The target was the TATA binding protein of transcription factor TFIID from Haloferacaceae, possibly a single domain of it.

Target sequence: MVFTCDLENSINLSALAIHAGLENVEYEPEQFPGLIFRPPSIDSVALVFATGKVVITGVTNESLAADTIESVITLLEGVGM

Starting antibody Fv, numbered sequentially along the heavy (H:) and light (L:) chains, with target residues left unprefixed: VH: QVQLVQSGAEVKKPGESVKVSCKASGYTFTDYYLHWVRQAPGQGLEWMGWIYPYDGDTQYNEKFKGRVTITADKSTSTAYMELSSLRSEDTAVYYCARLNYRSGYWGQGTTVTVSS VL: DIQMTQSPSSLSASVGDRVTITCKASQNILFLLAWYQQKPGKAPKLLISSASRLQSGVPSRFSGSGSGTDFTLTISSLQPEDFATYFCQQNLNSPRTFGQGTKVEIK

Folding the sequences together gives this model.
């Protein structure tokens, strides 16, 4: 299933990628404007955009979607967002 | 600390326009959506629209059918909401607010009274 | 747009009572729900974000719970200063939408 979320604030994707650890992200802005984040403890994918939009995919239920967005929010708090 | 300071109260007649300002401080103005929300006497909160000051993108509540215009001036960190063709039912307190996934900062409100 | 519906529209309670207010979303909003308190003539004040995260300076008698579509604000022991209207607001998507409000009156 797919969940979409709008955090309604800008995100520094480069800073986020460094903080998340390069093994957990794919960020190639020339090919795709979003940051692809794979939380290390969750079987899911979060697509994070500089505008604050997030697309959560690869989840089979809403509990995993909630865990994934919480992982994204925790990451943002770590960079002072 | 985050502050949103709005312009003072307005008394208007039907058919006129009002422009309310909201000066932001204590944060990077272009990083956050800024919302306008109004509240008629004794009523709930009614969302009017938002602006993303970074690029000027906006979204409006269809209820207002083009009567509302939201703008931002990055150089002064100030947002504006203009409501045209005023009616008596537009009498309300108008708030600007920075609402995101975990915080909510509100201006003090601007009372707009529309009477003949 | 995500519709937010509160219950009840108003209530009367005594100082010391446990007060419960509910909020329903028209679709799954995960845990992305805020609760606001608004006193007459004042701007709304954020009490709780992310369904249960108490804001700094908010008394511990306030708590929030729920996820998905059903959410609850609880005041464990109502105080005289808790006379106010309470709103829920969803933080999943744009536009941000509000419940219609619950007016709490002390009897």
């Amino acid at each position: 299933m797919v969940f979409t979320c709008d955090l309604e604030n800008s995100i520094n994707l480069s800073a986020l990628a460094i903080h998340a650890g390069l093994e957990n992200v794919e960020y190639e802005p020339e090919q795709f404007p979003g940051l692809i984040f794979r939380p290390p403890s969750i079987d899911s994918v979060a697509l994070v955009f500089a505008t604050g939009k997030v697309v959560i995919t690869g989840v089979t239920n809403e509990s995993l979607a909630a865990d994934t967005i919480e992982s994204v929010i925790t990451l943002l708090e770590g960079v002072g967002m | 600390q985050v502050q949103l300071v709005q312009s003072g109260a307005e008394v208007k007649k039907p058919g006129e326009s009002v422009k309310v300002s909201c000066k932001a401080s204590g944060y990077t103005f272009t990083d956050y959506y800024l919302h306008w929300v109004r509240q008629a006497p004794g009523q709930g909160l009614e969302w009017m629209g938002w602006i993303y000051p970074y690029d000027g993108d906006t979204q409006y509540n269809e209820k207002f059918k083009g009567r509302v215009t939201i703008t931002a001036d990055k150089s002064t960190s100030t947002a504006y909401m203009e409501l045209s063709s005023l009616r008596s039912e537009d009498t309300a307190v108008y708030y600007c607010a920075r609402l995101n996934y975990r915080s909510g900062y509100w201006g003090q409100g601007t009372t707009v009274t529309v009477s003949s | 747009d995500i519709q937010m519906t509160q219950s009840p529209s108003s209530l009367s309670a005594s100082v010391g009572d446990r007060v419960t207010i509910t909020c329903k979303a028209s679709q799954n909003i995960l845990f992305l729900l805020a609760w606001y308190q608004q006193k007459p003539g004042k701007a709304p004040k954020l009490l709780i974000s992310s369904a249960s995260r108490l804001q700094s300076g908010v008394p511990s008698r306030f708590s929030g719970s729920g996820s998905g579509t059903d959410f609850t604000l609880t005041i464990s022991s109502l105080q005289p200063e808790d006379f106010a209207t309470y709103f829920c607001q969803q933080n999943l998507n744009s536009p941000r939408t509000f419940g219609q409000g619950t007016k709490v009156e002390i009897k």

All structures and binding outcomes here were predicted by computation, and none was measured.

In the first trial, H:Tyr33Phe/H:Arg102Lys/L:Ser94Arg increased the binder's predicted affinity, and the variant replaced the starting design as the reference. L:Ser94 in CDR-L3 had hydrogen-bonded to Glu8, whereas arginine packed against both Asp6 and Glu8 and formed a salt bridge with Asp6. H:Phe33 still lay against Glu8 without the tyrosine's backbone hydrogen bond, and H:Lys102 kept a bond to the Met81 backbone but gave up Glu77. The new positive charge beside acidic residues plausibly outweighed these losses, although no substitution was tested alone.

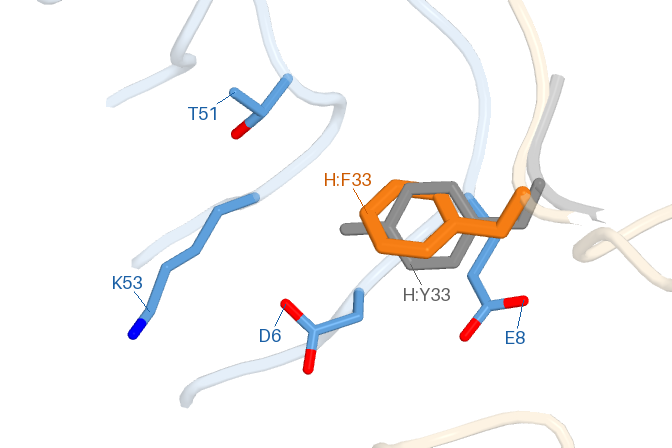
H:Tyr33Phe near Asp6, Glu8, Thr51 and Lys53, with the old side chain gray, the new one orange and target residues blue. In every panel, a dashed line is a polar contact in that particular model; only those that persist from model to model count as bonds in the text.

Introducing H:Asn100Arg/L:Phe31Trp/L:Arg94Glu gave a steep decline in predicted binding. The variant could not be placed reliably on the target, so its contacts were unknown. In the reference, H:Asn100 touched Glu8 and bonded to Asn9, and L:Phe31 lay on the target's helix. Glutamate at L:94 might have repelled Asp6 and Glu8, and the larger residues might have crowded their sites.

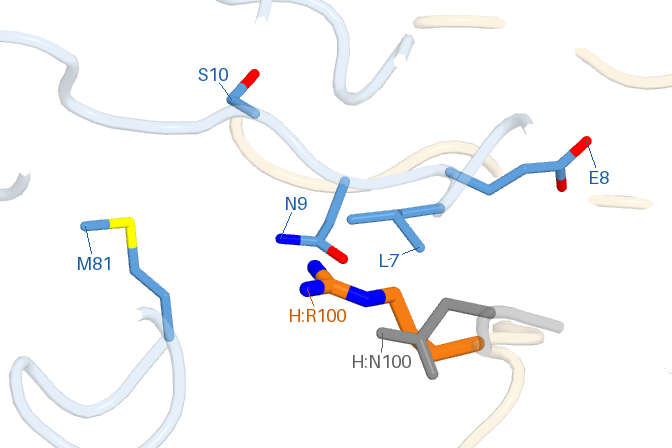
H:Asn100Arg overlaid on the reference pose, near Leu7, Glu8, Asn9, Ser10 and Met81.

Given H:Tyr101His/L:Leu30Arg, the binder was expected to bind far worse. Histidine in CDR-H3 kept Leu7 and Ile73 but lost the tyrosine's reach to Leu76 and its hydrogen bonds to the Leu7 and Met81 backbones. L:Arg30 left Phe3 and Ala65 for Ala66 and a salt bridge with Asp67. That charge pair apparently could not make up for the lost hydrophobic packing and backbone bonds.

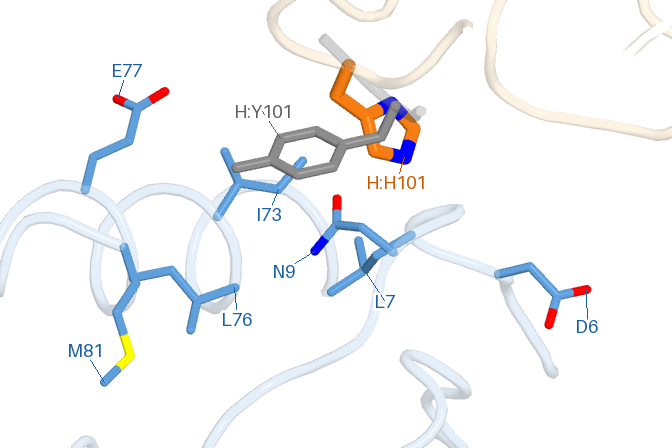
H:Tyr101His among Leu7, Ile73, Leu76 and Met81.

The L:Asn28Arg/L:Phe31Val variant was expected to bind more tightly than the reference, and took its place. In CDR-L1, arginine turned a hydrogen bond with Glu62 into a salt bridge. Valine touched only Glu70, where phenylalanine had also covered Ala66, Ile69 and Ile73, but L:Leu30 now reached Ile69 and L:Leu32 met Cys5. The smaller residue may have let its neighbours settle closer, though the added charge could equally have been responsible.

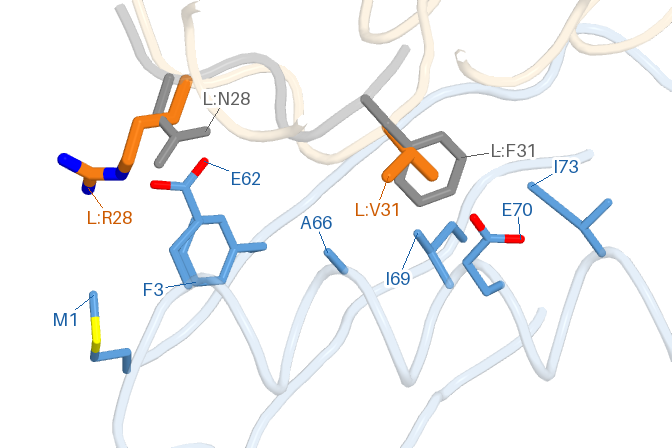
L:Asn28Arg/L:Phe31Val with Phe3, Glu62, Ala66, Ile69, Glu70 and Ile73.

Predicted binding with H:Leu99Gly/L:Leu30Trp worsened sharply, and no dependable complex emerged. L:Leu30 had nestled among Phe3, Glu62, Ala65, Ala66 and Ile69, a site perhaps too tight for tryptophan. H:Leu99 had only grazed Glu8, but glycine there could have loosened CDR-H3.

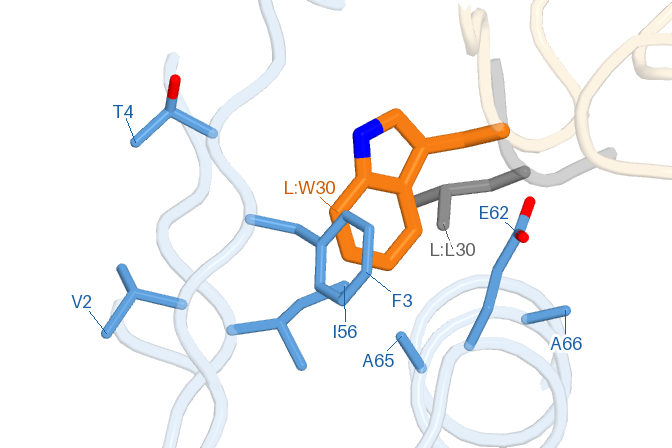
L:Leu30Trp overlaid on the reference pose, near Phe3, Ile56, Glu62, Ala65 and Ala66.

The H:Tyr32Thr/H:Asn100Glu/L:Ser50Phe change greatly decreased predicted affinity. Threonine replaced a faint touch on Asn9 with a hydrogen bond to the Glu8 backbone. L:Phe50 packed on Ile73, which serine had only brushed, while L:Arg53 lost its salt bridge to Glu70. H:Glu100 dropped the asparagine's bond to Asn9 and put a negative charge against Glu8, a likely source of repulsion.

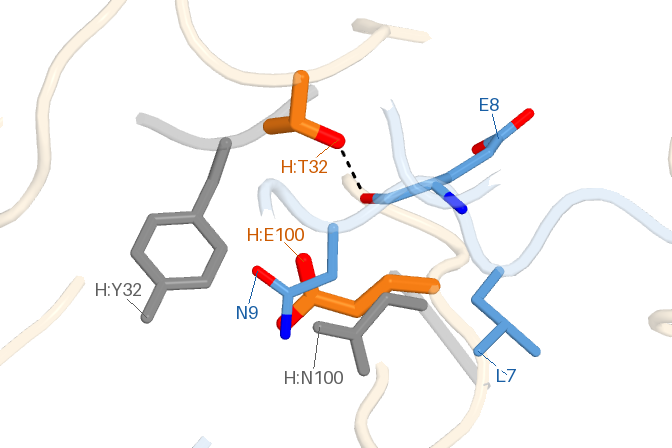
H:Tyr32Thr/H:Asn100Glu beside Leu7, Glu8 and Asn9.

Introducing L:Leu30Ile/L:Leu92Ile brought a large decline in modelled binding. L:Ile30 retained Phe3, Ala65 and Ala66 but no longer reached Glu62 or Ile69. L:Ile92 reproduced the leucine's packing on Cys5 and its backbone pairing with Asp6. Branching nearer the backbone may have fitted poorly at L:30, but these modest changes did not fully explain so large a drop.

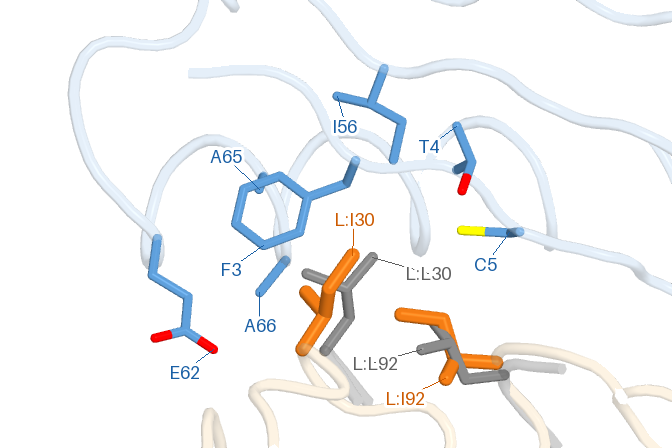
L:Leu30Ile/L:Leu92Ile with Phe3, Cys5, Glu62, Ala65 and Ala66.

With L:Arg53Asn/L:Arg96Gly, the binder was predicted to bind much worse. L:Arg53 in CDR-L2 had formed salt bridges to Glu70 and Glu77, packed on Ile73 and bonded to Thr74. L:Arg96 in CDR-L3 had paired with Glu8 and bonded to the Asp6 backbone. Neither replacement kept a lasting contact, suggesting that short, neutral residues could not serve these acidic patches.

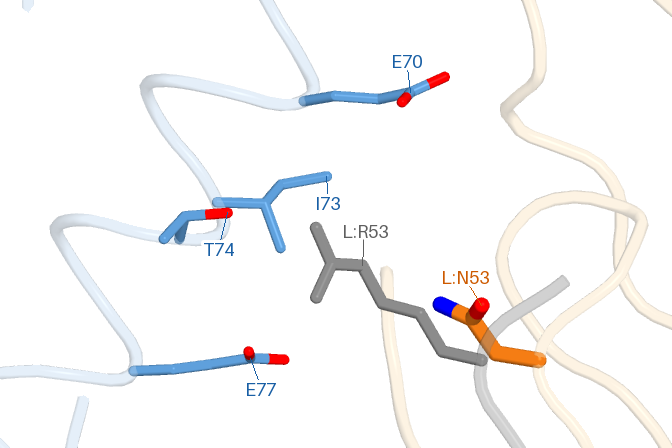
L:Arg53Asn facing Glu70, Ile73, Thr74 and Glu77.

The L:Arg28Leu/L:Arg53Lys/L:Asn91Ser variant was expected to bind about as tightly as the reference, which was retained. L:Leu28 exchanged the Glu62 salt bridge for packing on Phe3 while still touching Glu62. L:Lys53 kept only the Glu77 salt bridge, and L:Ser91, like the asparagine, hardly met Asp6. The arginines' fuller contacts therefore seemed dispensable, unless gains such as new bonds from H:Asp31 to Ser10 had offset their loss.

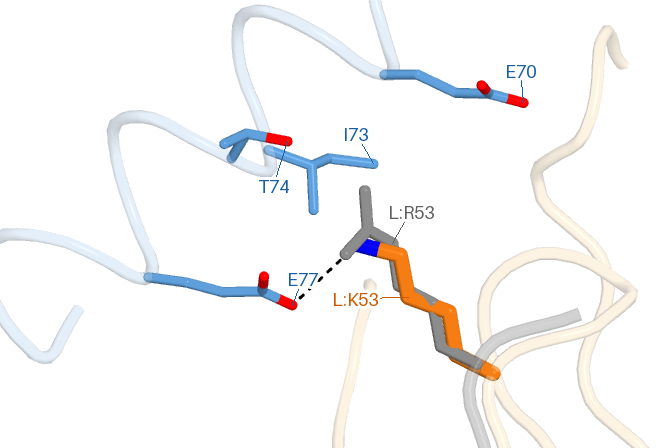
L:Arg53Lys facing Glu70, Ile73, Thr74 and Glu77.

Computed binding with H:Tyr52Ser/L:Ser52Asn/L:Arg96Phe worsened greatly. H:Tyr52 had only skimmed Ser10 and serine lost even that, while L:52 stayed clear of the target before and after. Phenylalanine at L:96 still packed on Glu8 but could supply neither the salt bridge nor the bond to the Asp6 backbone. Bulk was probably no substitute for charge there.

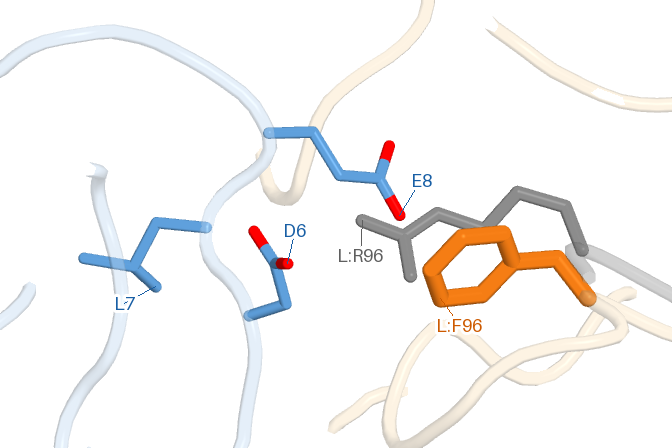
L:Arg96Phe beside Asp6, Leu7 and Glu8.

The H:Lys102Phe/L:Ser50Phe/L:Asn93Arg change severely decreased predicted affinity and left the binding pose uncertain. Phenylalanine could not have made the lysine's side-chain bond to the Met81 backbone, and the other substitutions enlarged residues that had lain lightly against the helix and the Thr4–Asp6 strand. Crowding was possible, especially as L:Ser50Phe had already accompanied a large decline.

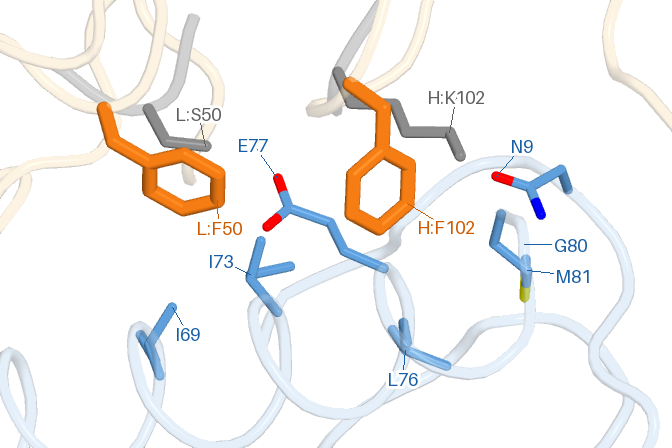
H:Lys102Phe/L:Ser50Phe near Ile69, Ile73, Leu76, Glu77 and Met81.

Introducing H:Tyr52Phe/L:Ser50Val/L:Leu92Thr produced a decline in predicted binding. H:Phe52 packed on Ser10 and Thr51, and L:Val50 on Ile73, both closer contacts than before. L:Thr92, however, lost the leucine's packing on Cys5 and its backbone pairing with Asp6, and H:His35 let go of Glu8. The hold on the strand and adjoining loop seemed to matter more than the added packing.

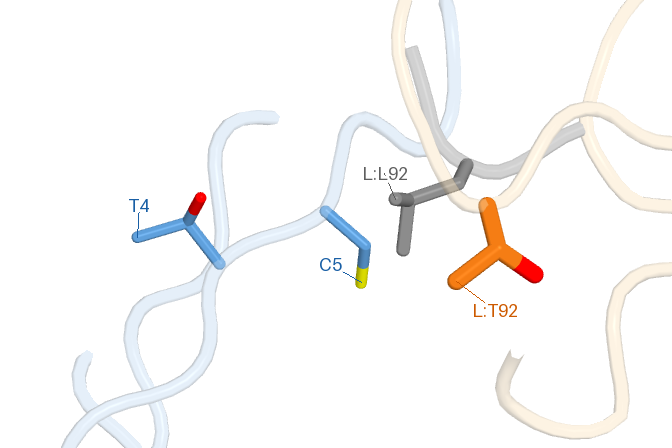
L:Leu92Thr beside Thr4 and Cys5.

Given H:Phe33Pro/L:Arg96Ser, the binder was expected to bind worse. Proline packed on Glu8 as phenylalanine had, but serine made no stable contact, removing the arginine's links to Glu8 and Asp6. The backbone pairing of L:Leu92 with Asp6 also disappeared, so the residue at L:96 may have helped seat the whole loop.

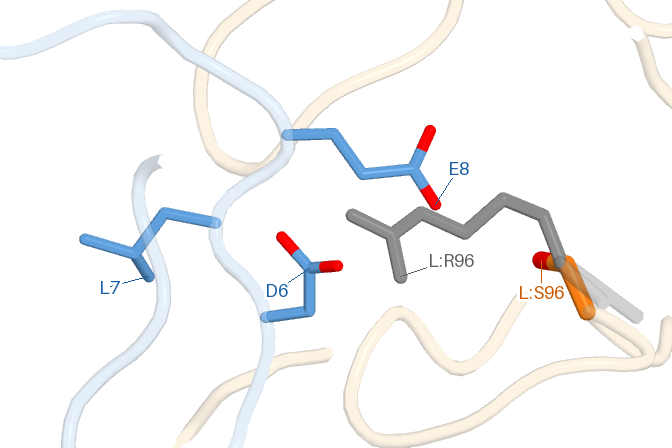
L:Arg96Ser beside Asp6, Leu7 and Glu8.

The L:Arg94Lys/L:Arg96Leu variant was expected to bind far more weakly than the reference. L:Arg94 had by then bridged both Asp6 and Glu8, whereas lysine paired only with Glu8. Leucine at L:96 scarcely reached Glu8 and offered no charge. Asp6 was left without either arginine, and the reduced charge pairing likely contributed.

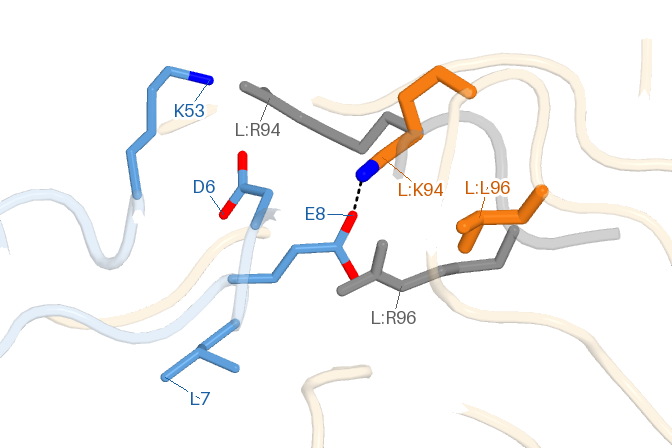
L:Arg94Lys/L:Arg96Leu with Asp6, Leu7, Glu8 and Lys53.

Modelled binding with H:Tyr101Trp/L:Arg94Met worsened substantially. Tryptophan preserved much of the tyrosine's packing and its backbone pairing with Leu7, adding contact with Glu77 and a bond to Asn9 but losing the bond to Met81. Methionine made no persistent contact in place of the arginine's salt bridges, and L:Leu92 and L:Arg96 both lost their bonds to the Asp6 backbone. The uncharged L:94 was the likelier cause, though tryptophan could not be cleared.

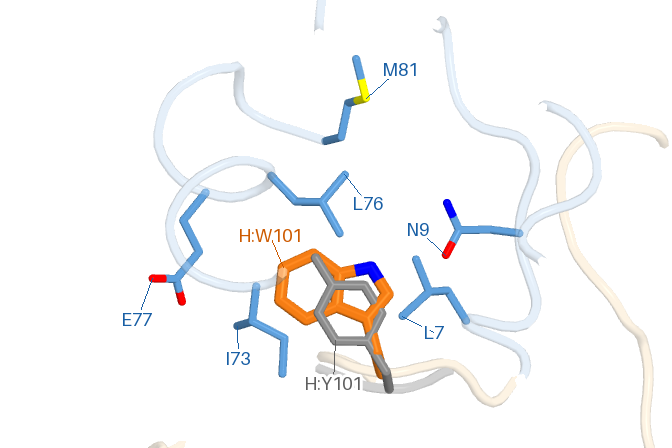
H:Tyr101Trp among Leu7, Asn9, Ile73, Leu76, Glu77 and Met81.

The H:Tyr32Thr/L:Arg96Lys change increased predicted affinity, and the variant became the reference. Threonine in CDR-H1 again bonded to the Glu8 backbone, where tyrosine had only grazed Asn9. Lysine kept the Glu8 salt bridge, unlike every neutral replacement at L:96, although it lost the arginine's packing and its bond to Asp6. L:Arg28 also lost its salt bridge to Glu62, so the contacts only partly explained the gain. The threonine's return suggested that the earlier decline with it had come from H:Asn100Glu or L:Ser50Phe.

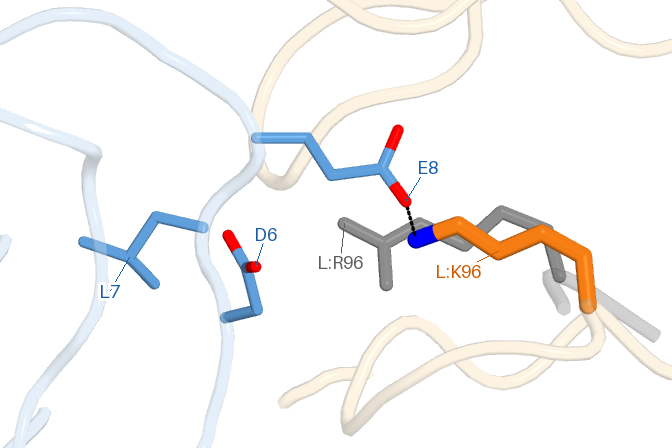
L:Arg96Lys beside Asp6, Leu7 and Glu8.

This last variant was the best overall, with a confidently modelled interface and far better predicted binding than the starting design. It carried H:Tyr32Thr/H:Tyr33Phe/H:Arg102Lys/L:Asn28Arg/L:Phe31Val/L:Ser94Arg/L:Arg96Lys.

Final sequence: VH: QVQLVQSGAEVKKPGESVKVSCKASGYTFTDTFLHWVRQAPGQGLEWMGWIYPYDGDTQYNEKFKGRVTITADKSTSTAYMELSSLRSEDTAVYYCARLNYKSGYWGQGTTVTVSS VL: DIQMTQSPSSLSASVGDRVTITCKASQRILVLLAWYQQKPGKAPKLLISSASRLQSGVPSRFSGSGSGTDFTLTISSLQPEDFATYFCQQNLNRPKTFGQGTKVEIK

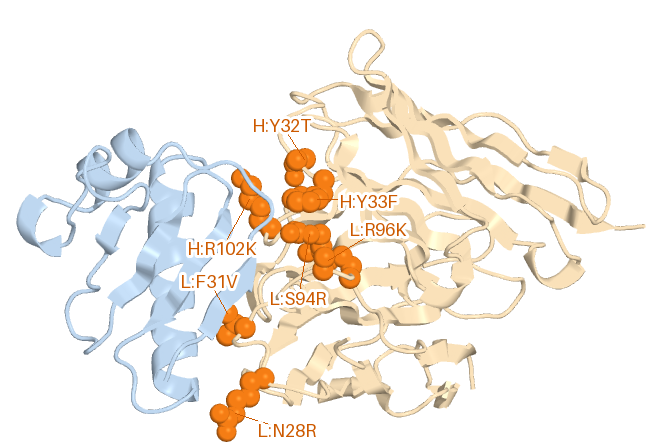
The final complex, with the target pale blue, the binder pale orange and side chains that differ from the start shown as orange spheres.

Since substitutions always came in groups, preferences at single positions remained inferences. The predictions favored positive charge around Asp6 and Glu8, supplied by arginine at L:94 and lysine or arginine at L:96. H:Phe33, H:His35 and a neutral, polar H:Asn100 surrounded Glu8, and H:Thr32 bonded to its backbone. They also favored arginine or lysine at L:53, facing the acidic helix, and at H:102, beside Met81.

The preferred hydrophobic anchors were leucine at L:30 between Phe3 and the helix, leucine at L:92 against Cys5 with its backbone paired to Asp6, and tyrosine at H:101 across Leu7, Ile73 and Leu76. A small valine suited L:31, and L:28 appeared to accept arginine or leucine. The predictions argued against acidic residues near Asp6 and Glu8, loss of the positive charge at L:94 or L:96, a bulky aromatic at L:50, and even conservative changes to the hydrophobic anchors.